# Nanobody against a HypC/HybG/HupF-family hydrogenase chaperone

The target is a bacterial hydrogenase formation chaperone of the HypC/HybG/HupF family, small proteins that help assemble the metal centre of nickel-iron hydrogenases. The sequence shown may be one domain of it.

Target sequence: MCLTIPKKVIEIRGGGIVVAEDIRGDRQEFKTIVQLEIGDYVATQQNMVIQKMEKEEAEEIFDMINSKGDF

The binder is a nanobody, a single antibody domain that reaches its target mostly through three loops, CDR1, CDR2 and CDR3. Residues are numbered sequentially along each chain, not by an antibody scheme.

Starting design: EVQLVESGGGLVQPGGSLRLSCAASGSIFLIINQAWYRQAPGKGRELVAGITILGDTKYADSVKGRFTISRDNAKNTLYLQMNSLRPEDTAVYYCAFEVYYYGLRRLEKYWGQGTLVTVSS

Modelled complex:
């Protein structure tokens, strides 16, 4: 199973549900057992939060993705 | 650790088609870039096709219009559809994945063992 590109939490809905936004601005609900706040970055798989991420690590990943395929 | 296994190589006549597969197994990871390379006897390894995590593709000029890179993220599998094959396409084909490891903050490149494609009349 693959983790996805980091997403940013934009809404906490309660009941173990958050809404997070991907790099393209698309929003999705995710189930989570991890304590999260609005503005947190997360790694996800399908509809689950797998782990919370440090902002610096998420930004590093975005920089790698934006470097446009150096094969 | 990630392991890559290629399959689908073989002997084919000019004008024929083959579909290569590259299956990845191992730990949870983020795949940044995926590519097919080839190496003909006595020559260096060259990029054939690549696909980024965002889906942007790049092809060597010699294969444009004939080869198509694709993937199935649910199966962690990369594909190369090779059509209109020519004798000069004869080579060992290798897949490569660039994998980022969360927490470790390391980018690693993994290679498969290679699969032989022979195009001969």
């Amino acid at each position: 199973m693959c983790l996805t590109i980091p997403k940013k939490v934009i809404e906490i809905r309660g009941g173990g549900i958050v809404v997070a936004e991907d790099i393209r601005g698309d929003r999705q609900e995710f189930k989570t057992i991890v304590q999260l706040e609005i503005g947190d970055y997360v790694a996800t798989q399908q509809n689950m939060v797998i782990q919370k991420m440090e902002k610096e690590e998420a930004e590093e990943i975005f920089d790698m993705i934006n470097s446009k395929g150096d094969f | 650790e990630v392991q890559l296994v290629e399959s689908g190589g073989g002997l084919v006549q000019p004008g024929g088609s083959l579909r290569l597969s590259c299956a990845a197994s191992g730990s949870i990871f983020l795949i940044i870039n995926q590519a097919w390379y080839r190496q003909a006897p006595g020559k260096g390894r060259e990029l054939v096709a690549g696909i980024t995590i965002l889906g942007d593709t790049k092809y060597a000029d010699s294969v444009k219009g004939r080869f198509t890179i694709s993937r199935d993220n649910a199966k962690n599998t990369l594909y190369l559809q090779m059509n209109s094959l020519r004798p000069e396409d004869t080579a060992v084909y290798y897949c490569a994945f660039e994998v980022y490891y969360y927490g470790l903050r390391r980018l690693e490149k993994y290679w498969g063992q290679g699969t032989l494609v022979t195009v001969s009349s």

Every structure and every binding outcome on this page is a computer prediction; nothing here has been measured in the lab.

## The site

The site combines the target's N-terminal stretch (Met1 to Pro6), a helix carrying Glu56, Glu57, Glu60, Ile61, Met64 and Ile65, and the C-terminal tail with Lys68, Gly69 and Phe71. It is therefore greasy in the middle, acidic along one side of the helix and basic at Lys68. In the starting model, CDR1 lies along the N-terminal stretch, CDR2 covers Ile5, Ile65 and Phe71, and CDR3 meets the helix. Each round below tests one or two swaps on the working design, the best version so far.

## 1. Phe29→Ser with Lys58→Glu

Phe29→Ser in CDR1 and Lys58→Glu in CDR2 go in together, and the pair scores level with the working design, which stays as it is. Phe29 pairs backbone to backbone with target Leu3; Ser29 only grazes that residue. Position 58 rests against target Phe71 before and after. Leu30 and Ile31 also lose contacts, with Ile61 and Cys2. The contacts do not explain the even result, and the two swaps cannot be judged separately.

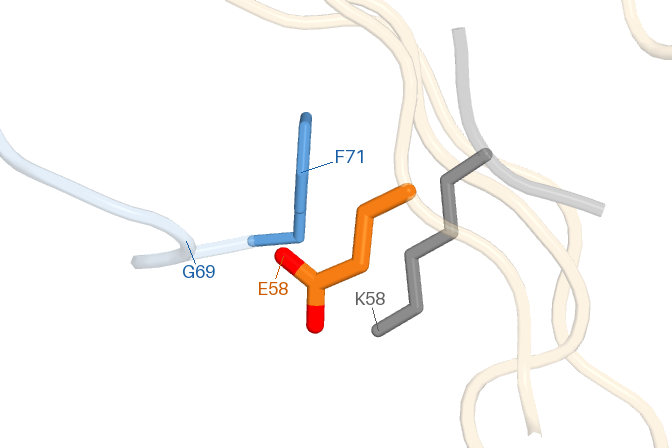
Close-up of Lys58→Glu near target Gly69 and Phe71, with the old side chain in gray, the new one in orange and the target's residues in blue. In every panel, a dashed line is a polar contact in that particular model; the text goes by what most predictions agree on, which may be fewer bonds.

## 2. Tyr101→His

Tyr101→His, in CDR3, makes no real difference by the model, and the swap is not kept. Tyr101 only skims target Glu57, and His101 has no lasting contact with the target. With so little touching at the start, there is probably little to lose.

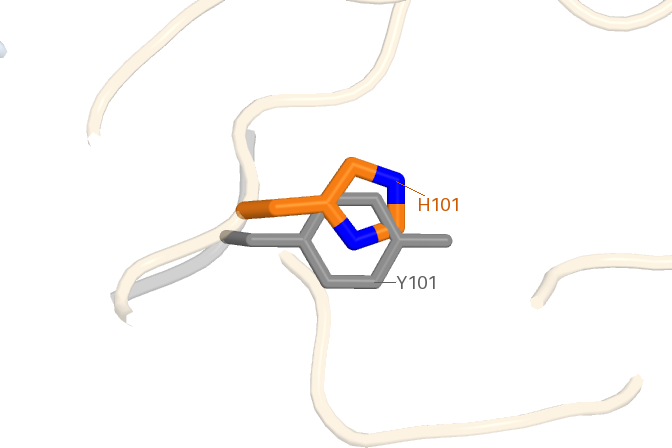
Close-up of Tyr101→His, where no target residue is close enough to be drawn.

## 3. Tyr100→Leu

Tyr100→Leu, also in CDR3, is less likely to bind, by the model, so Tyr100 stays. Tyr100 hydrogen-bonds to target Glu57 and lies against Glu57, Ile61 and Met64. Leu100 keeps the two greasy neighbours but loses Glu57 altogether, and nearby Leu30 lets go of Ile61. The likely reason is that leucine has no polar group to offer the glutamate.

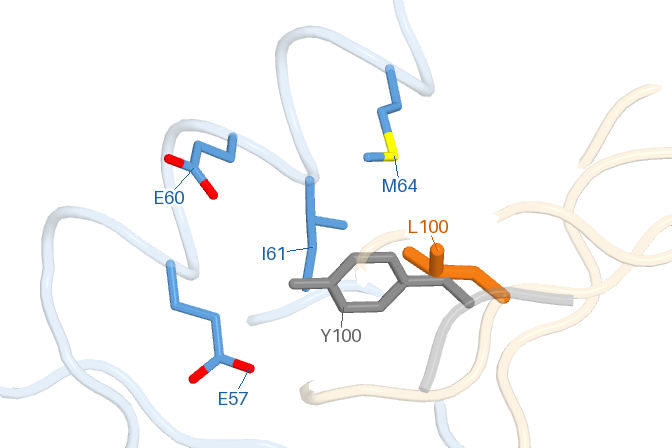
Close-up of Tyr100→Leu near target Glu57, Glu60, Ile61 and Met64.

## 4. Gly50→Tyr with Arg105→Gly

Gly50→Tyr in CDR2 and Arg105→Gly in CDR3 are made together, and the result scores below the working design, which is left unchanged. Tyr50 gains packing on target Phe71, but binder residues Leu47 and Lys58 lose theirs. Arg105 gives up a salt bridge with Glu60 and its contact with Glu57, while CDR1 picks up new contacts with Met1. Losing a positive charge beside acidic residues may well matter, though this round cannot separate the two swaps.

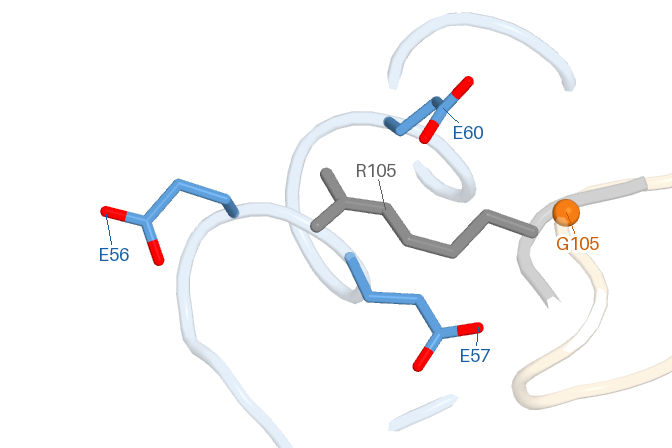
Close-up of Arg105→Gly near target Glu56, Glu57 and Glu60.

## 5. Gly50→Ser

Gly50→Ser, a single swap in CDR2, is less likely to bind than the working design, by the model, and is dropped. Gly50 sits at the edge of target Phe71, and Ser50 makes no steady contact of its own. Leu47 and Lys58 again come away from Phe71, although Ile28, Leu54 and Glu98 gain contacts elsewhere. One reading is that even a small added side chain disturbs the packing around Phe71.

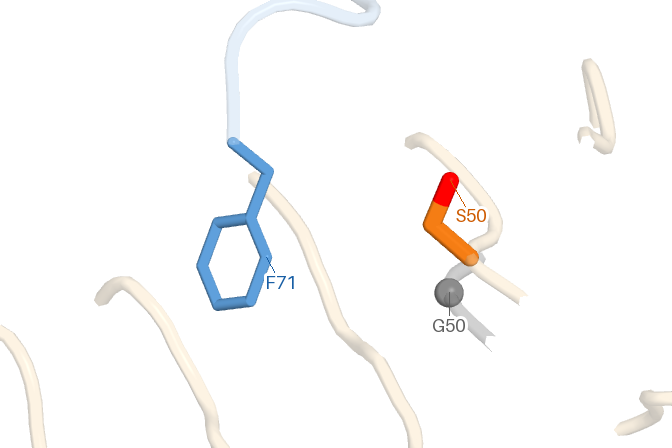
Close-up of Gly50→Ser near target Phe71.

## 6. Thr52→Trp

Thr52→Trp, in CDR2, scores above the working design and is carried forward. Thr52 touches only target Phe71. Trp52 covers both Phe71 and Lys68, and its side chain hydrogen-bonds to the backbone of Gly69. In CDR1, Gly26 and Phe29 gain backbone hydrogen bonds with Met1, while Leu30 trades Ile61 for Ile5. A large aromatic side chain probably suits the exposed tail because it can cover more of it than threonine can.

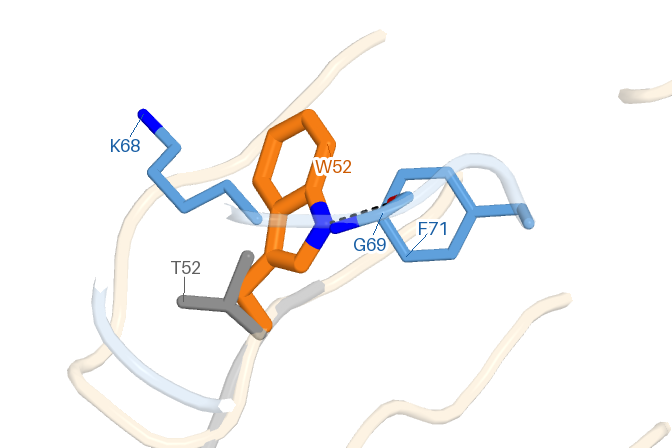
Close-up of Thr52→Trp near target Lys68, Gly69 and Phe71.

## 7. Tyr101→Ile

Tyr101→Ile, in CDR3, comes out even with the working design, so Tyr101 is retained. Neither side chain has a firm hold on the target. Around them, Leu30 regains Ile61, while Ile32 loses Met64 and the backbone of Gly103 loses its hydrogen bond to Glu57. As with histidine, the position itself seems to contribute little, whatever the chemistry placed there.

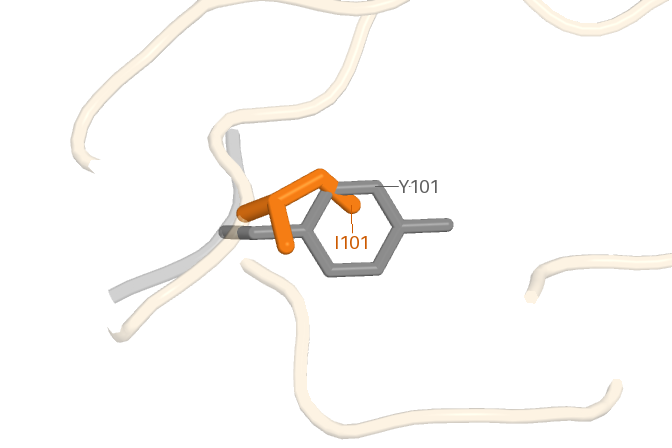
Close-up of Tyr101→Ile, where no target residue is close enough to be drawn.

## 8. Phe29→Ser with Tyr100→Trp

Phe29→Ser in CDR1 and Tyr100→Trp in CDR3 are combined, and the pair is more likely to bind, by the model; both become part of the working design. Ser29 keeps the backbone pairing with Leu3 but gives up contacts with Met1 and Cys2. Trp100 keeps the hydrogen bond to Glu57 and the packing on Glu57, Ile61 and Met64, and adds Glu60. Arg105 also reaches Glu56. Tryptophan's larger aromatic surface may help on the helix, but the gain belongs to the pair.

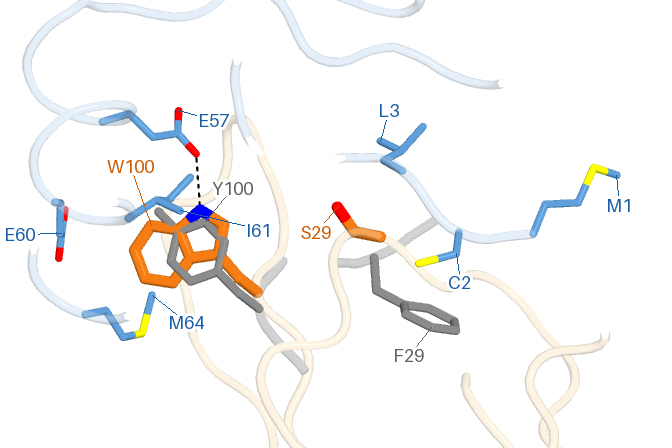
Close-up of Tyr100→Trp and Phe29→Ser near target Met1, Cys2, Leu3, Glu57, Glu60, Ile61 and Met64.

## 9. Ile53→Phe

Ile53→Phe, in CDR2, scores below the working design and goes no further. Ile53 sits against target Ile5 and Ile65, and Phe53 touches the same two residues. The contacts therefore do not account for the drop; the bulkier ring may simply fit less well there.

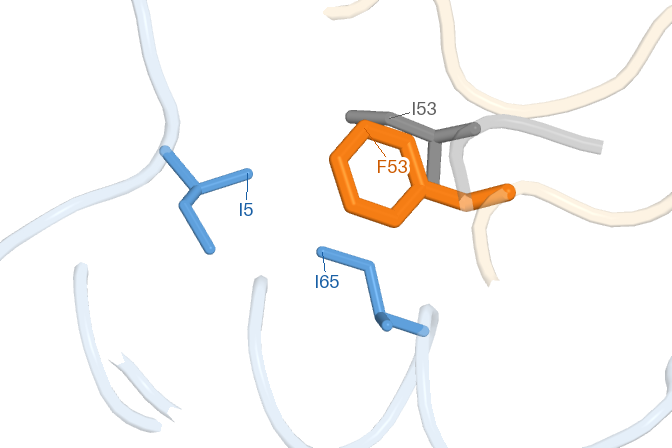
Close-up of Ile53→Phe near target Ile5 and Ile65.

## 10. Gln34→Phe

Gln34→Phe, in CDR1, leaves the prediction essentially where it was, and the working design keeps Gln34. Both side chains come no closer than the fringe of target Phe71. Swapping a polar group for an aromatic one probably matters little when neither is properly engaged.

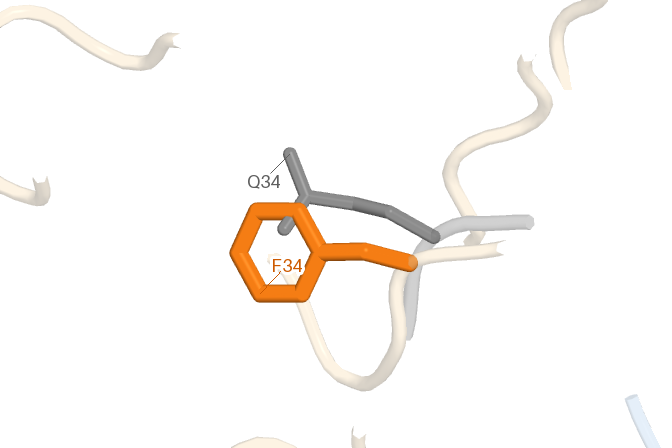
Close-up of Gln34→Phe, where no target residue is close enough to be drawn.

## 11. Arg105→Leu

Arg105→Leu, in CDR3, is less likely to bind, by the model, and Arg105 remains. The arginine packs on target Glu56 and Glu57 and forms a salt bridge with Glu60. Leu105 keeps only the contact with Glu57. An uncharged side chain cannot answer this acidic patch, which is the probable cause.

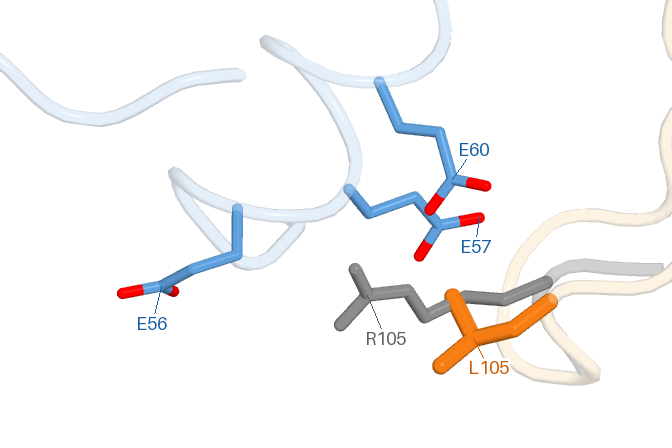
Close-up of Arg105→Leu near target Glu56, Glu57 and Glu60.

## 12. Ile32→Phe

Ile32→Phe, in CDR1, scores above the working design and joins it. Ile32 packs on target Met64; Phe32 packs on Met64 and also Ile65. The backbone of Leu54 gains a hydrogen bond to Arg24, while Tyr37 loses one to the backbone of Phe71 and Leu107 leaves Met64. The wider greasy surface of phenylalanine plausibly outweighs those losses.

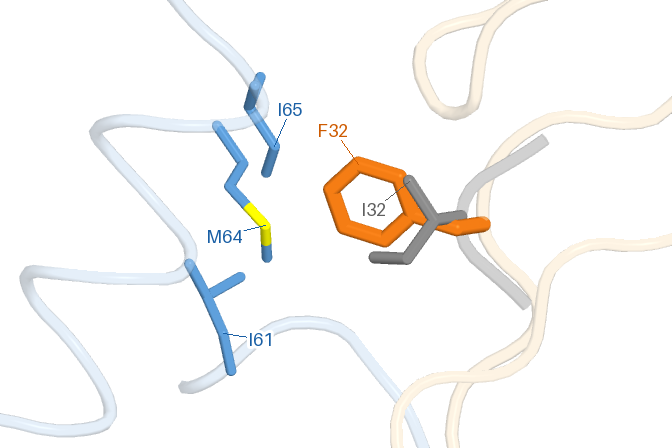
Close-up of Ile32→Phe near target Ile61, Met64 and Ile65.

## 13. Asp56→Trp

Asp56→Trp, in CDR2, makes binding less likely, by the model, so the aspartate stays. Asp56 holds target Lys68 through a salt bridge. Trp56 moves to Phe71 instead, and nearby Trp52 loses its hydrogen bond to Gly69, Ile53 its contact with Ile65, and Leu54 its hydrogen bond to Arg24. Extra aromatic surface does not seem to make up for the missing negative charge.

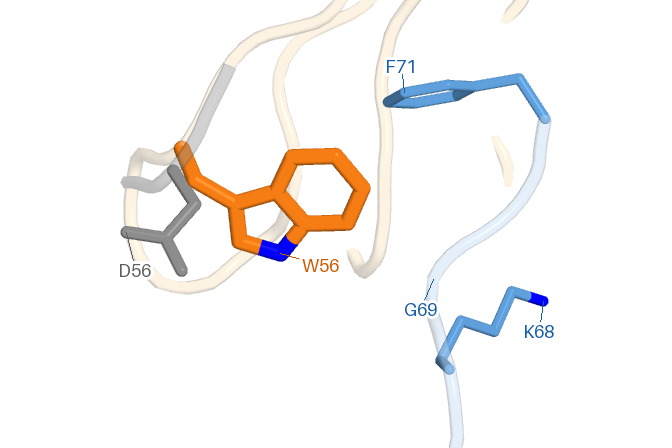
Close-up of Asp56→Trp near target Lys68, Gly69 and Phe71.

## 14. Arg105→Ile

Arg105→Ile, in CDR3, scores far below the working design and is rejected. As with leucine, only the packing on target Glu57 survives; the contact with Glu56 and the salt bridge with Glu60 are gone. Tyr102 also loses Gln51. The absent positive charge is again the likeliest reason, though it does not say why isoleucine fares so much worse.

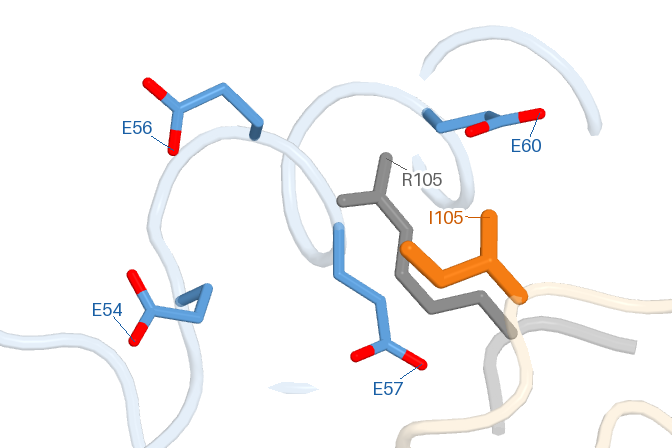
Close-up of Arg105→Ile near target Glu54, Glu56, Glu57 and Glu60.

## 15. Gly103→Ser

Gly103→Ser, in CDR3, is less likely to bind than the working design, by the model, and is set aside. The backbone of Gly103 hydrogen-bonds to target Glu57. Ser103 loses that bond and only brushes Glu57 and Gln51, although Tyr102 gains packing on Glu57. The lost bond may contribute, but round 7 loses it too without a predicted cost, so the cause stays open.

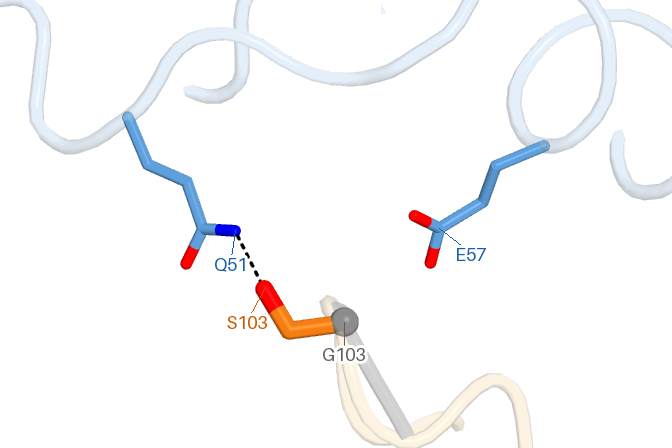
Close-up of Gly103→Ser near target Gln51 and Glu57.

## 16. Asp56→Gln

Asp56→Gln, in CDR2, scores far below the working design, and Asp56 is kept. Its salt bridge with target Lys68 disappears, and Gln56 makes only slight contact with that lysine. Glutamine is polar but uncharged, so the result suggests that polarity alone is not enough here.

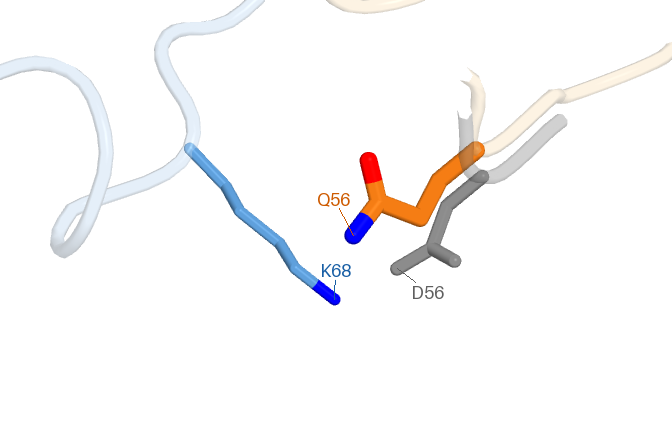
Close-up of Asp56→Gln near target Lys68.

## 17. Trp100→Tyr

Trp100→Tyr, which reverses one of the swaps from round 8, is less likely to bind, by the model, so Trp100 stays. Tyr100 hydrogen-bonds to both Glu57 and Glu60 but no longer packs on Glu60. Tyr102 loses Gln51 and Arg105 loses Glu56. The extra hydrogen bond apparently does not replace tryptophan's larger surface. This single swap supports a real share for Trp100 in the earlier gain.

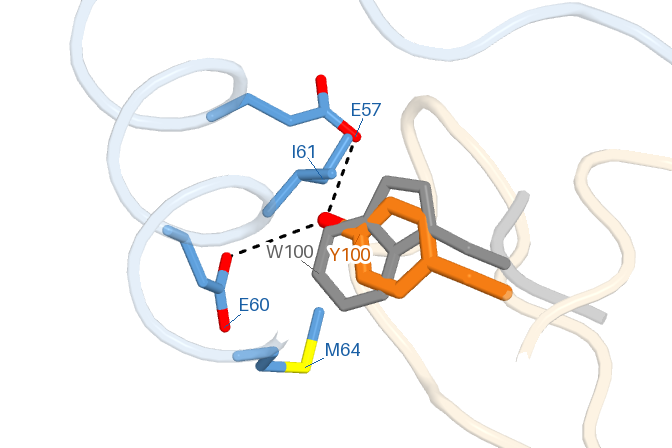
Close-up of Trp100→Tyr near target Glu57, Glu60, Ile61 and Met64.

## 18. Ile28→Leu

Ile28→Leu, in CDR1, scores above the working design and is adopted. Ile28 packs on target Cys2, whereas Leu28 makes only light contact with Met1 and Cys2. The two side chains are alike in size and greasiness, and the contacts, if anything, get thinner, so they offer no explanation for the gain.

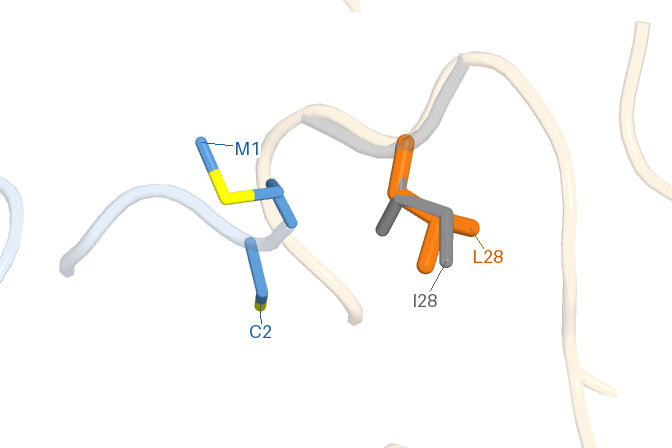
Close-up of Ile28→Leu near target Met1 and Cys2.

## The final design

The last working design is the overall best, and the model rates it far more likely to bind than the start. It carries Ile28→Leu, Phe29→Ser, Ile32→Phe, Thr52→Trp and Tyr100→Trp.

Final design: EVQLVESGGGLVQPGGSLRLSCAASGSLSLIFNQAWYRQAPGKGRELVAGIWILGDTKYADSVKGRFTISRDNAKNTLYLQMNSLRPEDTAVYYCAFEVWYYGLRRLEKYWGQGTLVTVSS

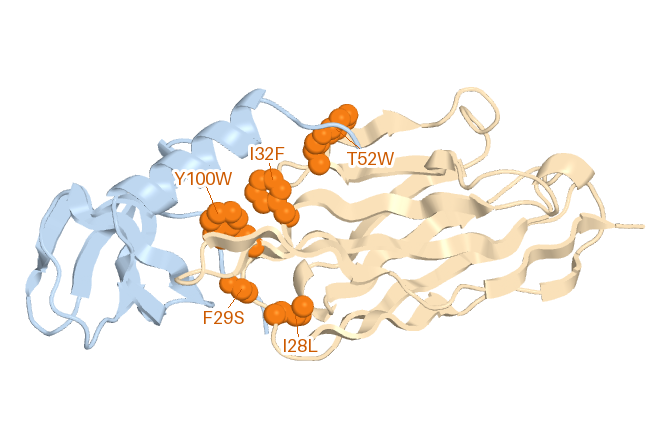
The whole final complex, with the target in pale blue, the binder in pale orange and the side chains that differ from the start as orange spheres.

## What this target wants from a binder

The predictions favor opposite charges at two places. Position 105 wants a positive side chain facing Glu56, Glu57 and Glu60: leucine and isoleucine both cost it, and glycine does too within a pair. Position 56 wants a negative one facing Lys68, since neither tryptophan nor glutamine replaces aspartate.

They also favor broad aromatic surface at chosen points. Trp52 covers Lys68 and Phe71, Phe32 covers Met64 and Ile65, and Trp100 combines packing on the helix with a hydrogen bond to Glu57. At position 100, tyrosine is weaker in the predictions than tryptophan, and leucine weaker than tyrosine. Larger is not a general rule, however: Ile53 does better than phenylalanine against Ile5 and Ile65.

Glycine looks best left alone at 50, where serine loses and tyrosine loses within a pair, and at 103, where only serine is tried. Positions 34 and 101 tolerate the changes tested and offer little leverage. Serine at 29 is acceptable in both pairs, but its own effect is never isolated, nor is that of glutamate at 58. Leucine at 28 is favored without a clear reason. In short, the predictions favor keeping the charge pairs, spending aromatic bulk on the helix and tail, and avoiding added side chains at the two glycines.